The site on this target, a tetratricopeptide repeat protein from Orientia tsutsugamushi, posed a problem of mixed chemistry. Aliphatic and aromatic side chains along a helix lay close to polar and positively charged groups, so a binder had to cover the greasy surface without stranding a charge away from water.

Target sequence: MYAFYSLLSIFSLILNWRYYNKGICLSKLEQYKEAIESFDLAIKYKPNHANAYCNKGVCLYKLGQHQEVIVNFDLAIKYDPNNGTLYKLINILRQEIAGIKK

Starting 89-residue minibinder: FPESVDDLKTDEQKKAFIREAIYLIEQSSLSAAEKHEMAATLLEFAGGVLPADESELAAVTEVVRRAGPGEHRRVVEEIIRFIRKIVSQ

Computed backbone of the complex, before any changes:
Amino acid sequence: MYAFYSLLSIFSLILNWRYYNKGICLSKLEQYKEAIESFDLAIKYKPNHANAYCNKGVCLYKLGQHQEVIVNFDLAIKYDPNNGTLYKLINILRQEIAGIKK
Amino acid sequence: FPESVDDLKTDEQKKAFIREAIYLIEQSSLSAAEKHEMAATLLEFAGGVLPADESELAAVTEVVRRAGPGEHRRVVEEIIRFIRKIVSQ
Repeated sequence: MYAFYSLLSIFSLILNWRYYNKGICLSKLEQYKEAIESFDLAIKYKPNHANAYCNKGVCLYKLGQHQEVIVNFDLAIKYDPNNGTLYKLINILRQEIAGIKK
Repeated sequence: FPESVDDLKTDEQKKAFIREAIYLIEQSSLSAAEKHEMAATLLEFAGGVLPADESELAAVTEVVRRAGPGEHRRVVEEIIRFIRKIVSQ
């Protein structure tokens, strides 16, 4: 069973790779809306892709859509709970969001 | 079976994954047009994650881009031949 690959399984992984990397490139170009769309496509092909949720959250933060930032960061933690770098980033941005109310 | 392409840590793991993808495309009952789309997607992946001759990759990519419907079977064979070259290095 585990030695069996399907065409759909292999191409879901490749499409997740394609759209995740596209989202990273778009984010570096500061095209945050387009980056989010690419990360959403990556998540479609791999719903538990922690880094895709995290990077989507960063893009949402840059667009000022802070309500959705926390949802995506919680999903990133859920799918990679032992990632200390992820926790540090999330805590920094949570503190920034809390400070903006002023 | 990998859960993410990030689980493919070594070039040998990437090559094994790509070889399996080739096998599945070739054994599929998909149309020539569908195989062309999948082979082109696999070419993009292989060229992105393994060392490849950039001049040859650009040439094959152009052949893929210009292929008309009647050329899909032949172009699929050319794509797969090149991907096999990438995974043999």

The structures and binding outcomes here were all predicted, and no affinity was measured. Every mutation was in the binder, and each trial was compared with the template, the best design up to that point.

## Trial 1: positions 21, 30 and 49

Ala21→Lys and Val49→Phe replaced residues resting on target Ile10 and Trp17, respectively, while Leu30→His replaced one grazing target Leu7. The variant was a far poorer predicted binder and had no reliable docking position. A long, charged lysine may have fitted badly in alanine's space, though the other mutations could also have been responsible.

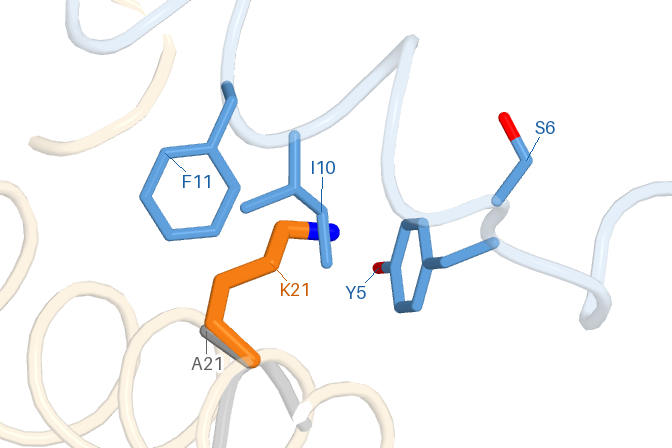
Ala21→Lys, overlaid on the template's pose near target Ile10 and Phe11, with the old side chain gray, the new one orange and target residues blue. Here and below, any dashes link polar atoms that lie close in one sampled model; some don't hold up in repeat predictions, and the text doesn't count them.

## Trial 2: positions 3 and 20

Glu3→Ser changed a loop residue that brushed target Leu13 and Lys46, and Glu20→Asp shortened a first-helix residue lying against target Tyr5. The pair was predicted to be tolerated, with no real gain, and the template stayed. Ser3 kept the light contacts, while Asp20 left Tyr5 and only grazed target Ile10. Neither glutamate seemed essential.

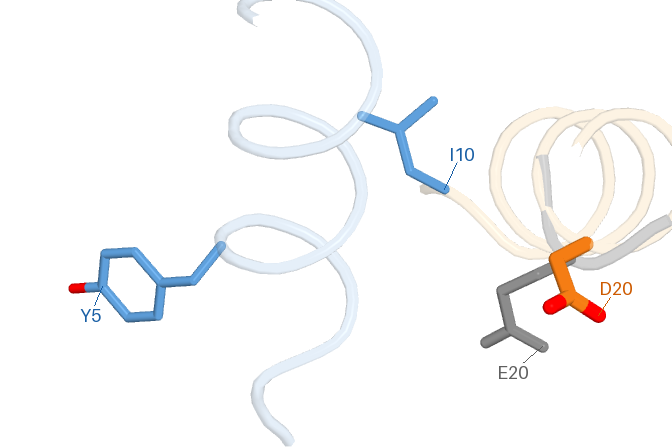
Glu20→Asp with target Tyr5 and Ile10.

## Trial 3: positions 20, 25 and 45

Glu20→Ser, Ile25→Ser and Phe45→Tyr altered residues that had, respectively, leaned on target Tyr5, skimmed target Leu7 and Phe11, and covered target Ile14 and Trp17. The modelled interaction got much weaker. Ser20 made no lasting contact, Ser25 lost Phe11, and Tyr45 lost Ile14. Making all three positions small or more polar probably thinned the hydrophobic cover.

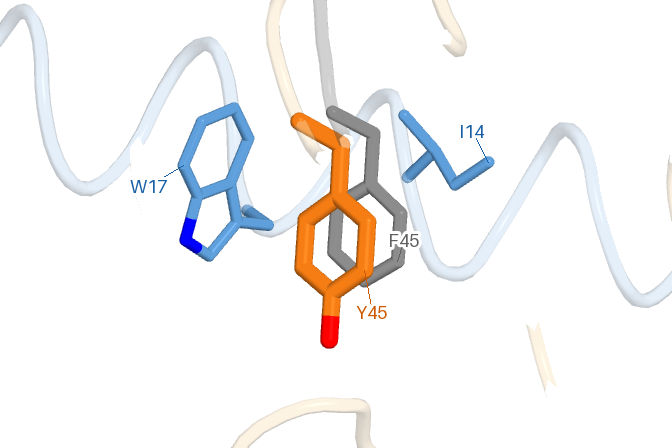
Phe45→Tyr with target Ile14 and Trp17.

## Trial 4: positions 4, 30 and 44

Ser4→Asp replaced a hydrogen-bond partner of target Lys46, and Leu30→Gln a light contact with target Leu7. Glu44→Pro replaced a residue that lay on target Trp17 and formed a salt bridge with target Arg18. This set came out far behind in the prediction, without a dependable pose. Proline was a plausible culprit, since it cannot form the salt bridge and tends to disrupt helices.

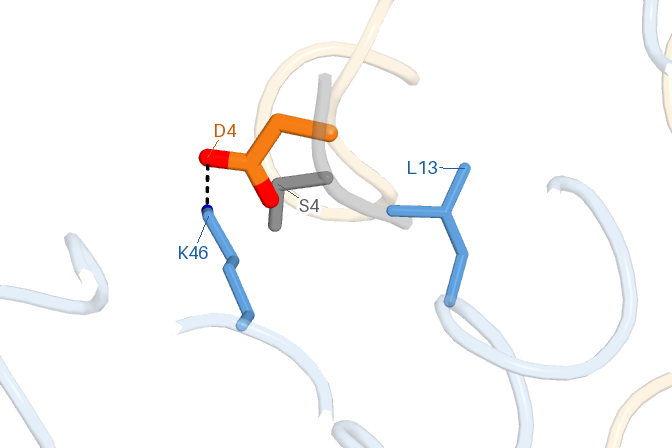
Ser4→Asp with target Leu13 and Lys46.

## Trial 5: positions 42 and 45

Leu42→Ile and Phe45→Arg changed the second helix, where the leucine lightly touched target Phe11 and Ile14 and the phenylalanine sat on target Ile14 and Trp17. The combination was predicted to be severely damaging, and no convincing complex emerged. Arginine may have brought charge onto a nonpolar patch, uncomfortably near target Arg18.

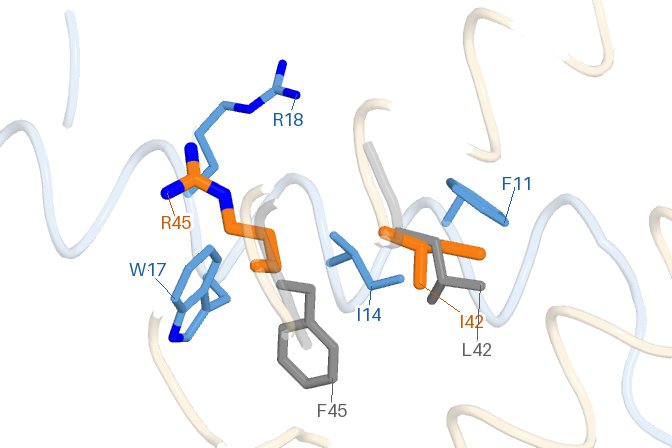
Phe45→Arg and Leu42→Ile, overlaid on the template's pose by target Phe11, Ile14, Trp17 and Arg18.

## Trial 6: positions 17 and 42

Phe17→Tyr added a hydroxyl to a ring nestled among target Ile10, Leu13 and Ile14, and Leu42→Trp enlarged the residue bordering target Phe11 and Ile14. The result was expected to be a much weaker binder, with its placement uncertain. A buried, unpaired hydroxyl or crowding by the tryptophan could explain this.

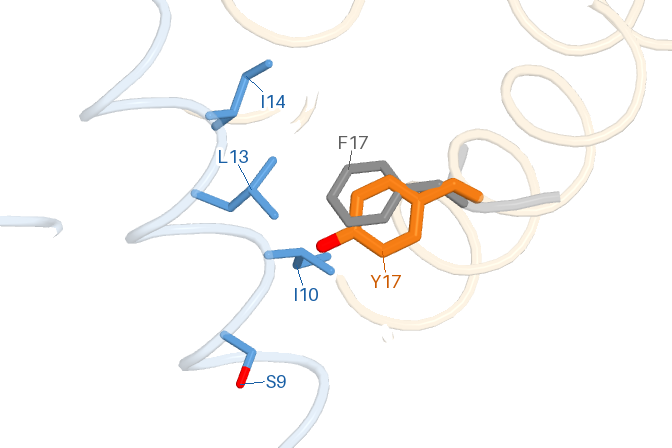
Phe17→Tyr with target Ile10, Leu13 and Ile14.

## Trial 7: positions 2, 6 and 20

Pro2→Leu and Glu20→Arg replaced two residues packed against target Tyr5, and Asp6→Tyr replaced one that scarcely reached target His49. The modelled interaction got stronger, and all three mutations entered the template.

Leu2 lay against target Tyr5 and Leu13 and made a backbone hydrogen bond to Tyr5, perhaps helped by having the amide hydrogen that proline lacks. Tyr6 reached target Trp17 and Tyr20 and hydrogen-bonded to target Asn21, while Arg20 rested on target Ile10. The added contacts apparently outweighed those lost by binder Phe1 and Ala21, but no single mutation could be credited.

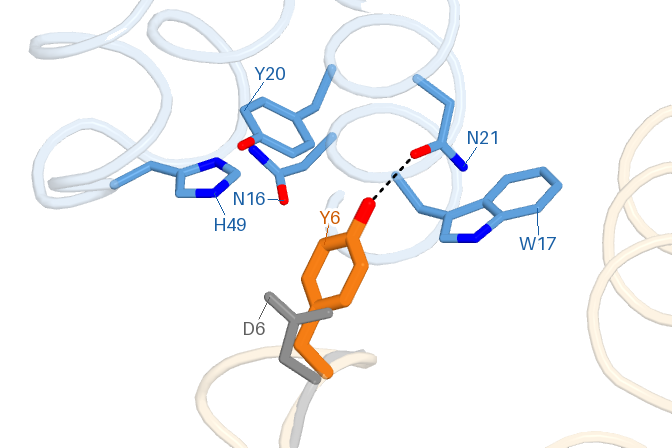
Asp6→Tyr with target Trp17, Tyr20, Asn21 and His49.

## Trial 8: positions 24, 41 and 45

Leu24→Phe enlarged a contact with target Leu7 and Ile10, and Phe45→Trp one with target Ile14 and Trp17. Thr41→Leu replaced a residue that touched target Phe11 and hydrogen-bonded to target Arg18. In the prediction, the variant fell far behind the template. Both new rings kept the old partners, and Leu41 added target Ile14 and Leu15. However, the hydrogen bond disappeared and binder Leu42 left Phe11, suggesting that extra bulk disturbed the fit.

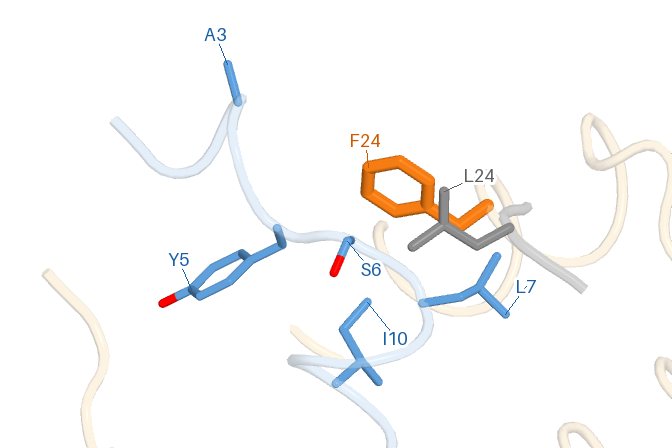
Leu24→Phe with target Leu7 and Ile10.

## Trial 9: positions 5, 41 and 42

Val5→Arg changed a residue set against target Leu13 and Trp17. Thr41→Trp and Leu42→Trp changed two on target Phe11, the threonine also bonding to target Arg18. Predicted binding weakened sharply, leaving no trustworthy pose. Adjacent tryptophans may have been too large, and arginine was an unlikely match for valine's greasy surroundings.

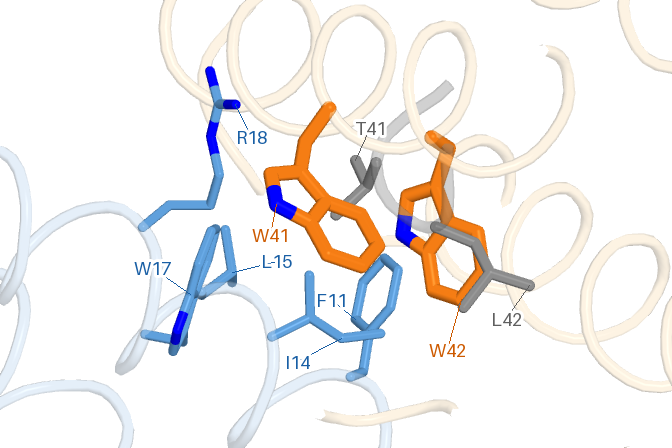
Thr41→Trp and Leu42→Trp with target Phe11, Ile14 and Arg18.

## Trial 10: positions 1, 5 and 6

Phe1→Met altered a faint contact with target Tyr5, and Val5→Leu lengthened the residue on target Leu13 and Trp17. Tyr6→Asp removed the ring contacting target Trp17, Tyr20 and Asn21. This made a poorer predicted binder. Met1 remained marginal and Leu5 gained target Ile14, but Asp6 only brushed the two aromatics and made no bond to Asn21. Binder Thr41 also lost its bond to target Arg18. Those losses probably outweighed the new packing.

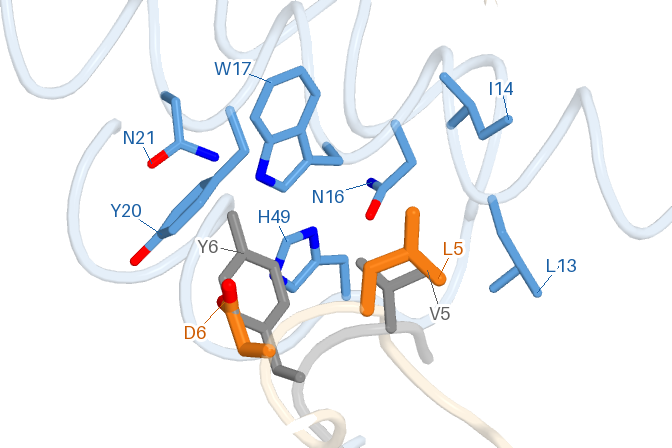
Val5→Leu and Tyr6→Asp with target Leu13, Ile14, Trp17, Tyr20 and Asn21.

## Trial 11: positions 38, 42 and 44

Met38→Phe replaced a flexible chain on target Leu7 and Phe11, and Leu42→Ala trimmed another Phe11 contact. Glu44→Tyr removed the acid that lay on target Trp17 and paired with target Arg18. Together they were predicted to be highly damaging, and the binder found no well-defined position. Losing both a salt bridge and leucine's packing was a possible cause.

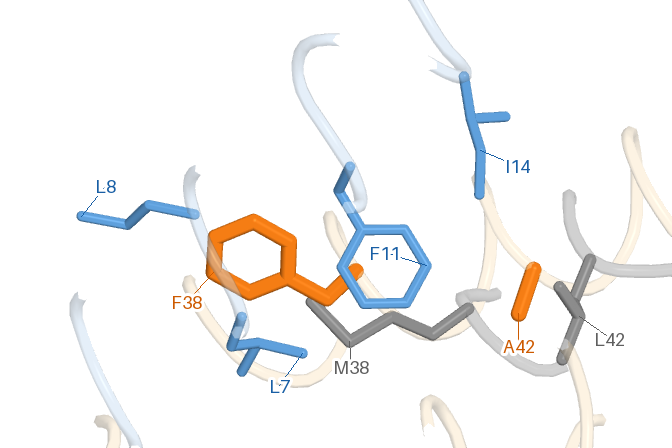
Met38→Phe and Leu42→Ala with target Leu7, Phe11 and Ile14.

## Trial 12: positions 2, 6 and 38

Leu2→Pro reverted the residue on target Tyr5 and Leu13, and Tyr6→Asp the one on target Trp17, Tyr20 and Asn21. Met38→Pro changed a helical residue touching target Leu7 and Phe11. The design was expected to be a weaker binder. Pro2 lost the backbone hydrogen bond, Asp6 held no stable contact, and Pro38 kept only Phe11. As in trial 10, giving up the tyrosine may have contributed.

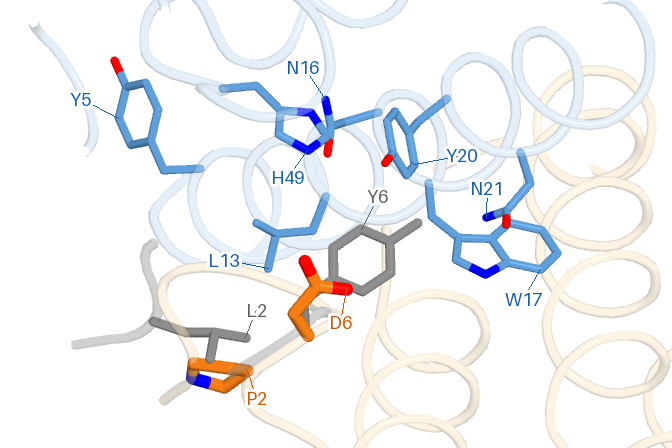
Tyr6→Asp and Leu2→Pro with target Tyr5, Leu13, Trp17 and Tyr20.

## Trial 13: positions 16, 17 and 42

Ala16→Trp enlarged a residue with no regular target partner, Phe17→Val shrank the one on target Ile10, Leu13 and Ile14, and Leu42→Tyr changed a contact with target Phe11. The modelled interaction became far weaker, and the binder shifted. Tyr42 reached Phe11 and Ile14, but Trp16 merely grazed target Tyr5 and Val17 hardly met Ile10. Binder Val5 also lost its packing. Valine was probably too small to fill the ring's space.

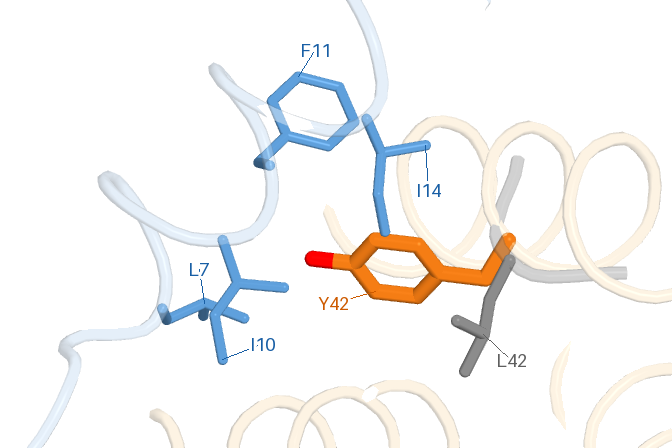
Leu42→Tyr with target Phe11 and Ile14.

## Trial 14: positions 8 and 42

Leu8→Phe changed a loop residue without consistent target contact, and Leu42→His changed the leucine on target Phe11. The pair came out well behind in the prediction, a large drop with no credible pose. Polar histidine may have suited this hydrophobic spot poorly, although an effect of Phe8 on the binder's fold could not be excluded.

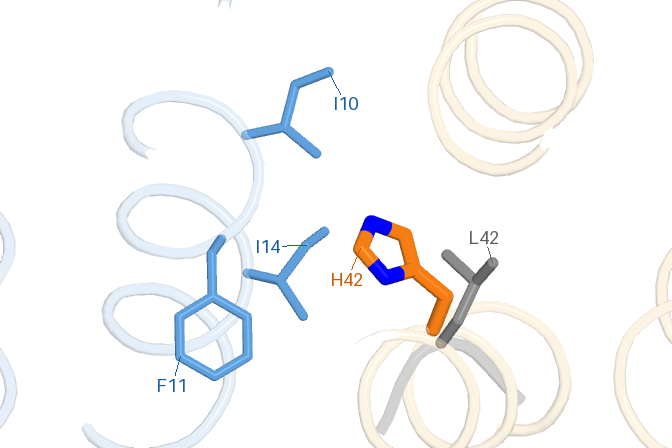
Leu42→His with target Ile10, Phe11 and Ile14.

## Trial 15: positions 4 and 45

Ser4→Trp replaced the small residue against target Lys46, and Phe45→Leu removed the ring on target Ile14 and Trp17. The variant was a much poorer predicted binder. Trp4 packed on target Leu13 instead, Leu45 kept both partners, and binder Tyr6 lost its bond to target Asn21. These modest changes did not fully explain so large a drop.

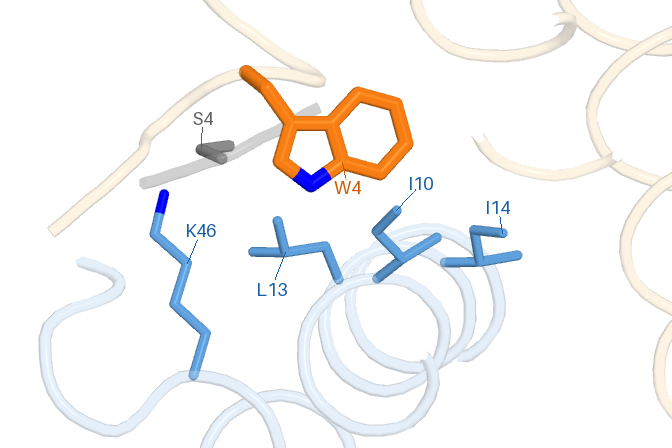
Ser4→Trp with target Leu13 and Lys46.

## Trial 16: positions 13 and 38

Gln13→Glu changed a first-helix residue with no persistent target contact, and Met38→Lys replaced the residue on target Leu7 and Phe11. The pair was predicted to be advantageous and was kept. Glu13 still had no steady target partner, and Lys38 packed only on Phe11, so the contacts did not explain the gain. Lysine's carbon chain may have covered the ring while its charge stayed in water.

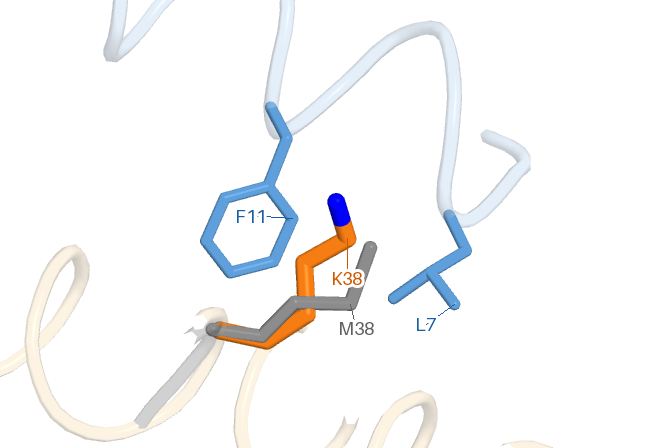
Met38→Lys with target Leu7 and Phe11.

## What the predictions favored

The best design came from trial 16 and carried Pro2→Leu, Asp6→Tyr, Gln13→Glu, Glu20→Arg and Met38→Lys. It was a far better predicted binder than the start, with a confidently modelled interface.

Final sequence: FLESVYDLKTDEEKKAFIRRAIYLIEQSSLSAAEKHEKAATLLEFAGGVLPADESELAAVTEVVRRAGPGEHRRVVEEIIRFIRKIVSQ

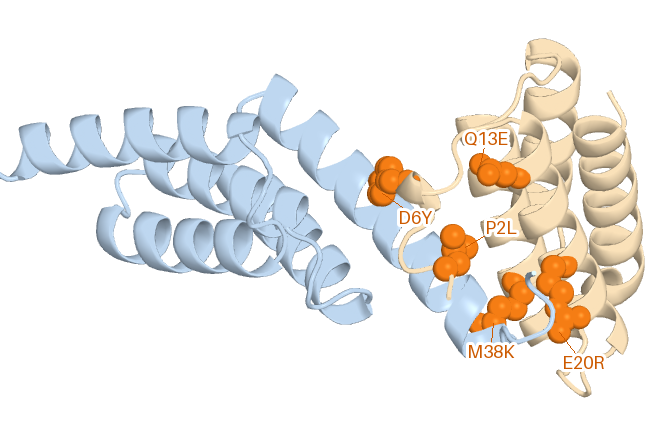
The final complex, with the target pale blue, the binder pale orange and side chains that differ from the start as orange spheres.

The predictions favored a closely fitted hydrophobic center. Binder Phe17 covered target Ile10, Leu13 and Ile14, and binder Phe45 covered target Ile14 and Trp17. Binder Val5, Leu24, Ile25, Leu42 and Val49 supplied the surrounding aliphatic packing. Every variant that changed Phe17, Leu42 or Phe45 fared far worse, although always alongside other mutations.

At the edges, the favored design had leucine at binder position 2 for packing and a backbone bond to target Tyr5, a small serine at 4 by target Lys46, and an aromatic at 6 against target Trp17 and Tyr20. Binder Thr41 and Glu44 gave target Arg18 a hydrogen bond and a salt bridge, while long, charged side chains were accommodated at 20 and 38. The predictions argued against polar groups or size changes in the center, extra bulk at 41 and 42, and removing the partners of target Arg18.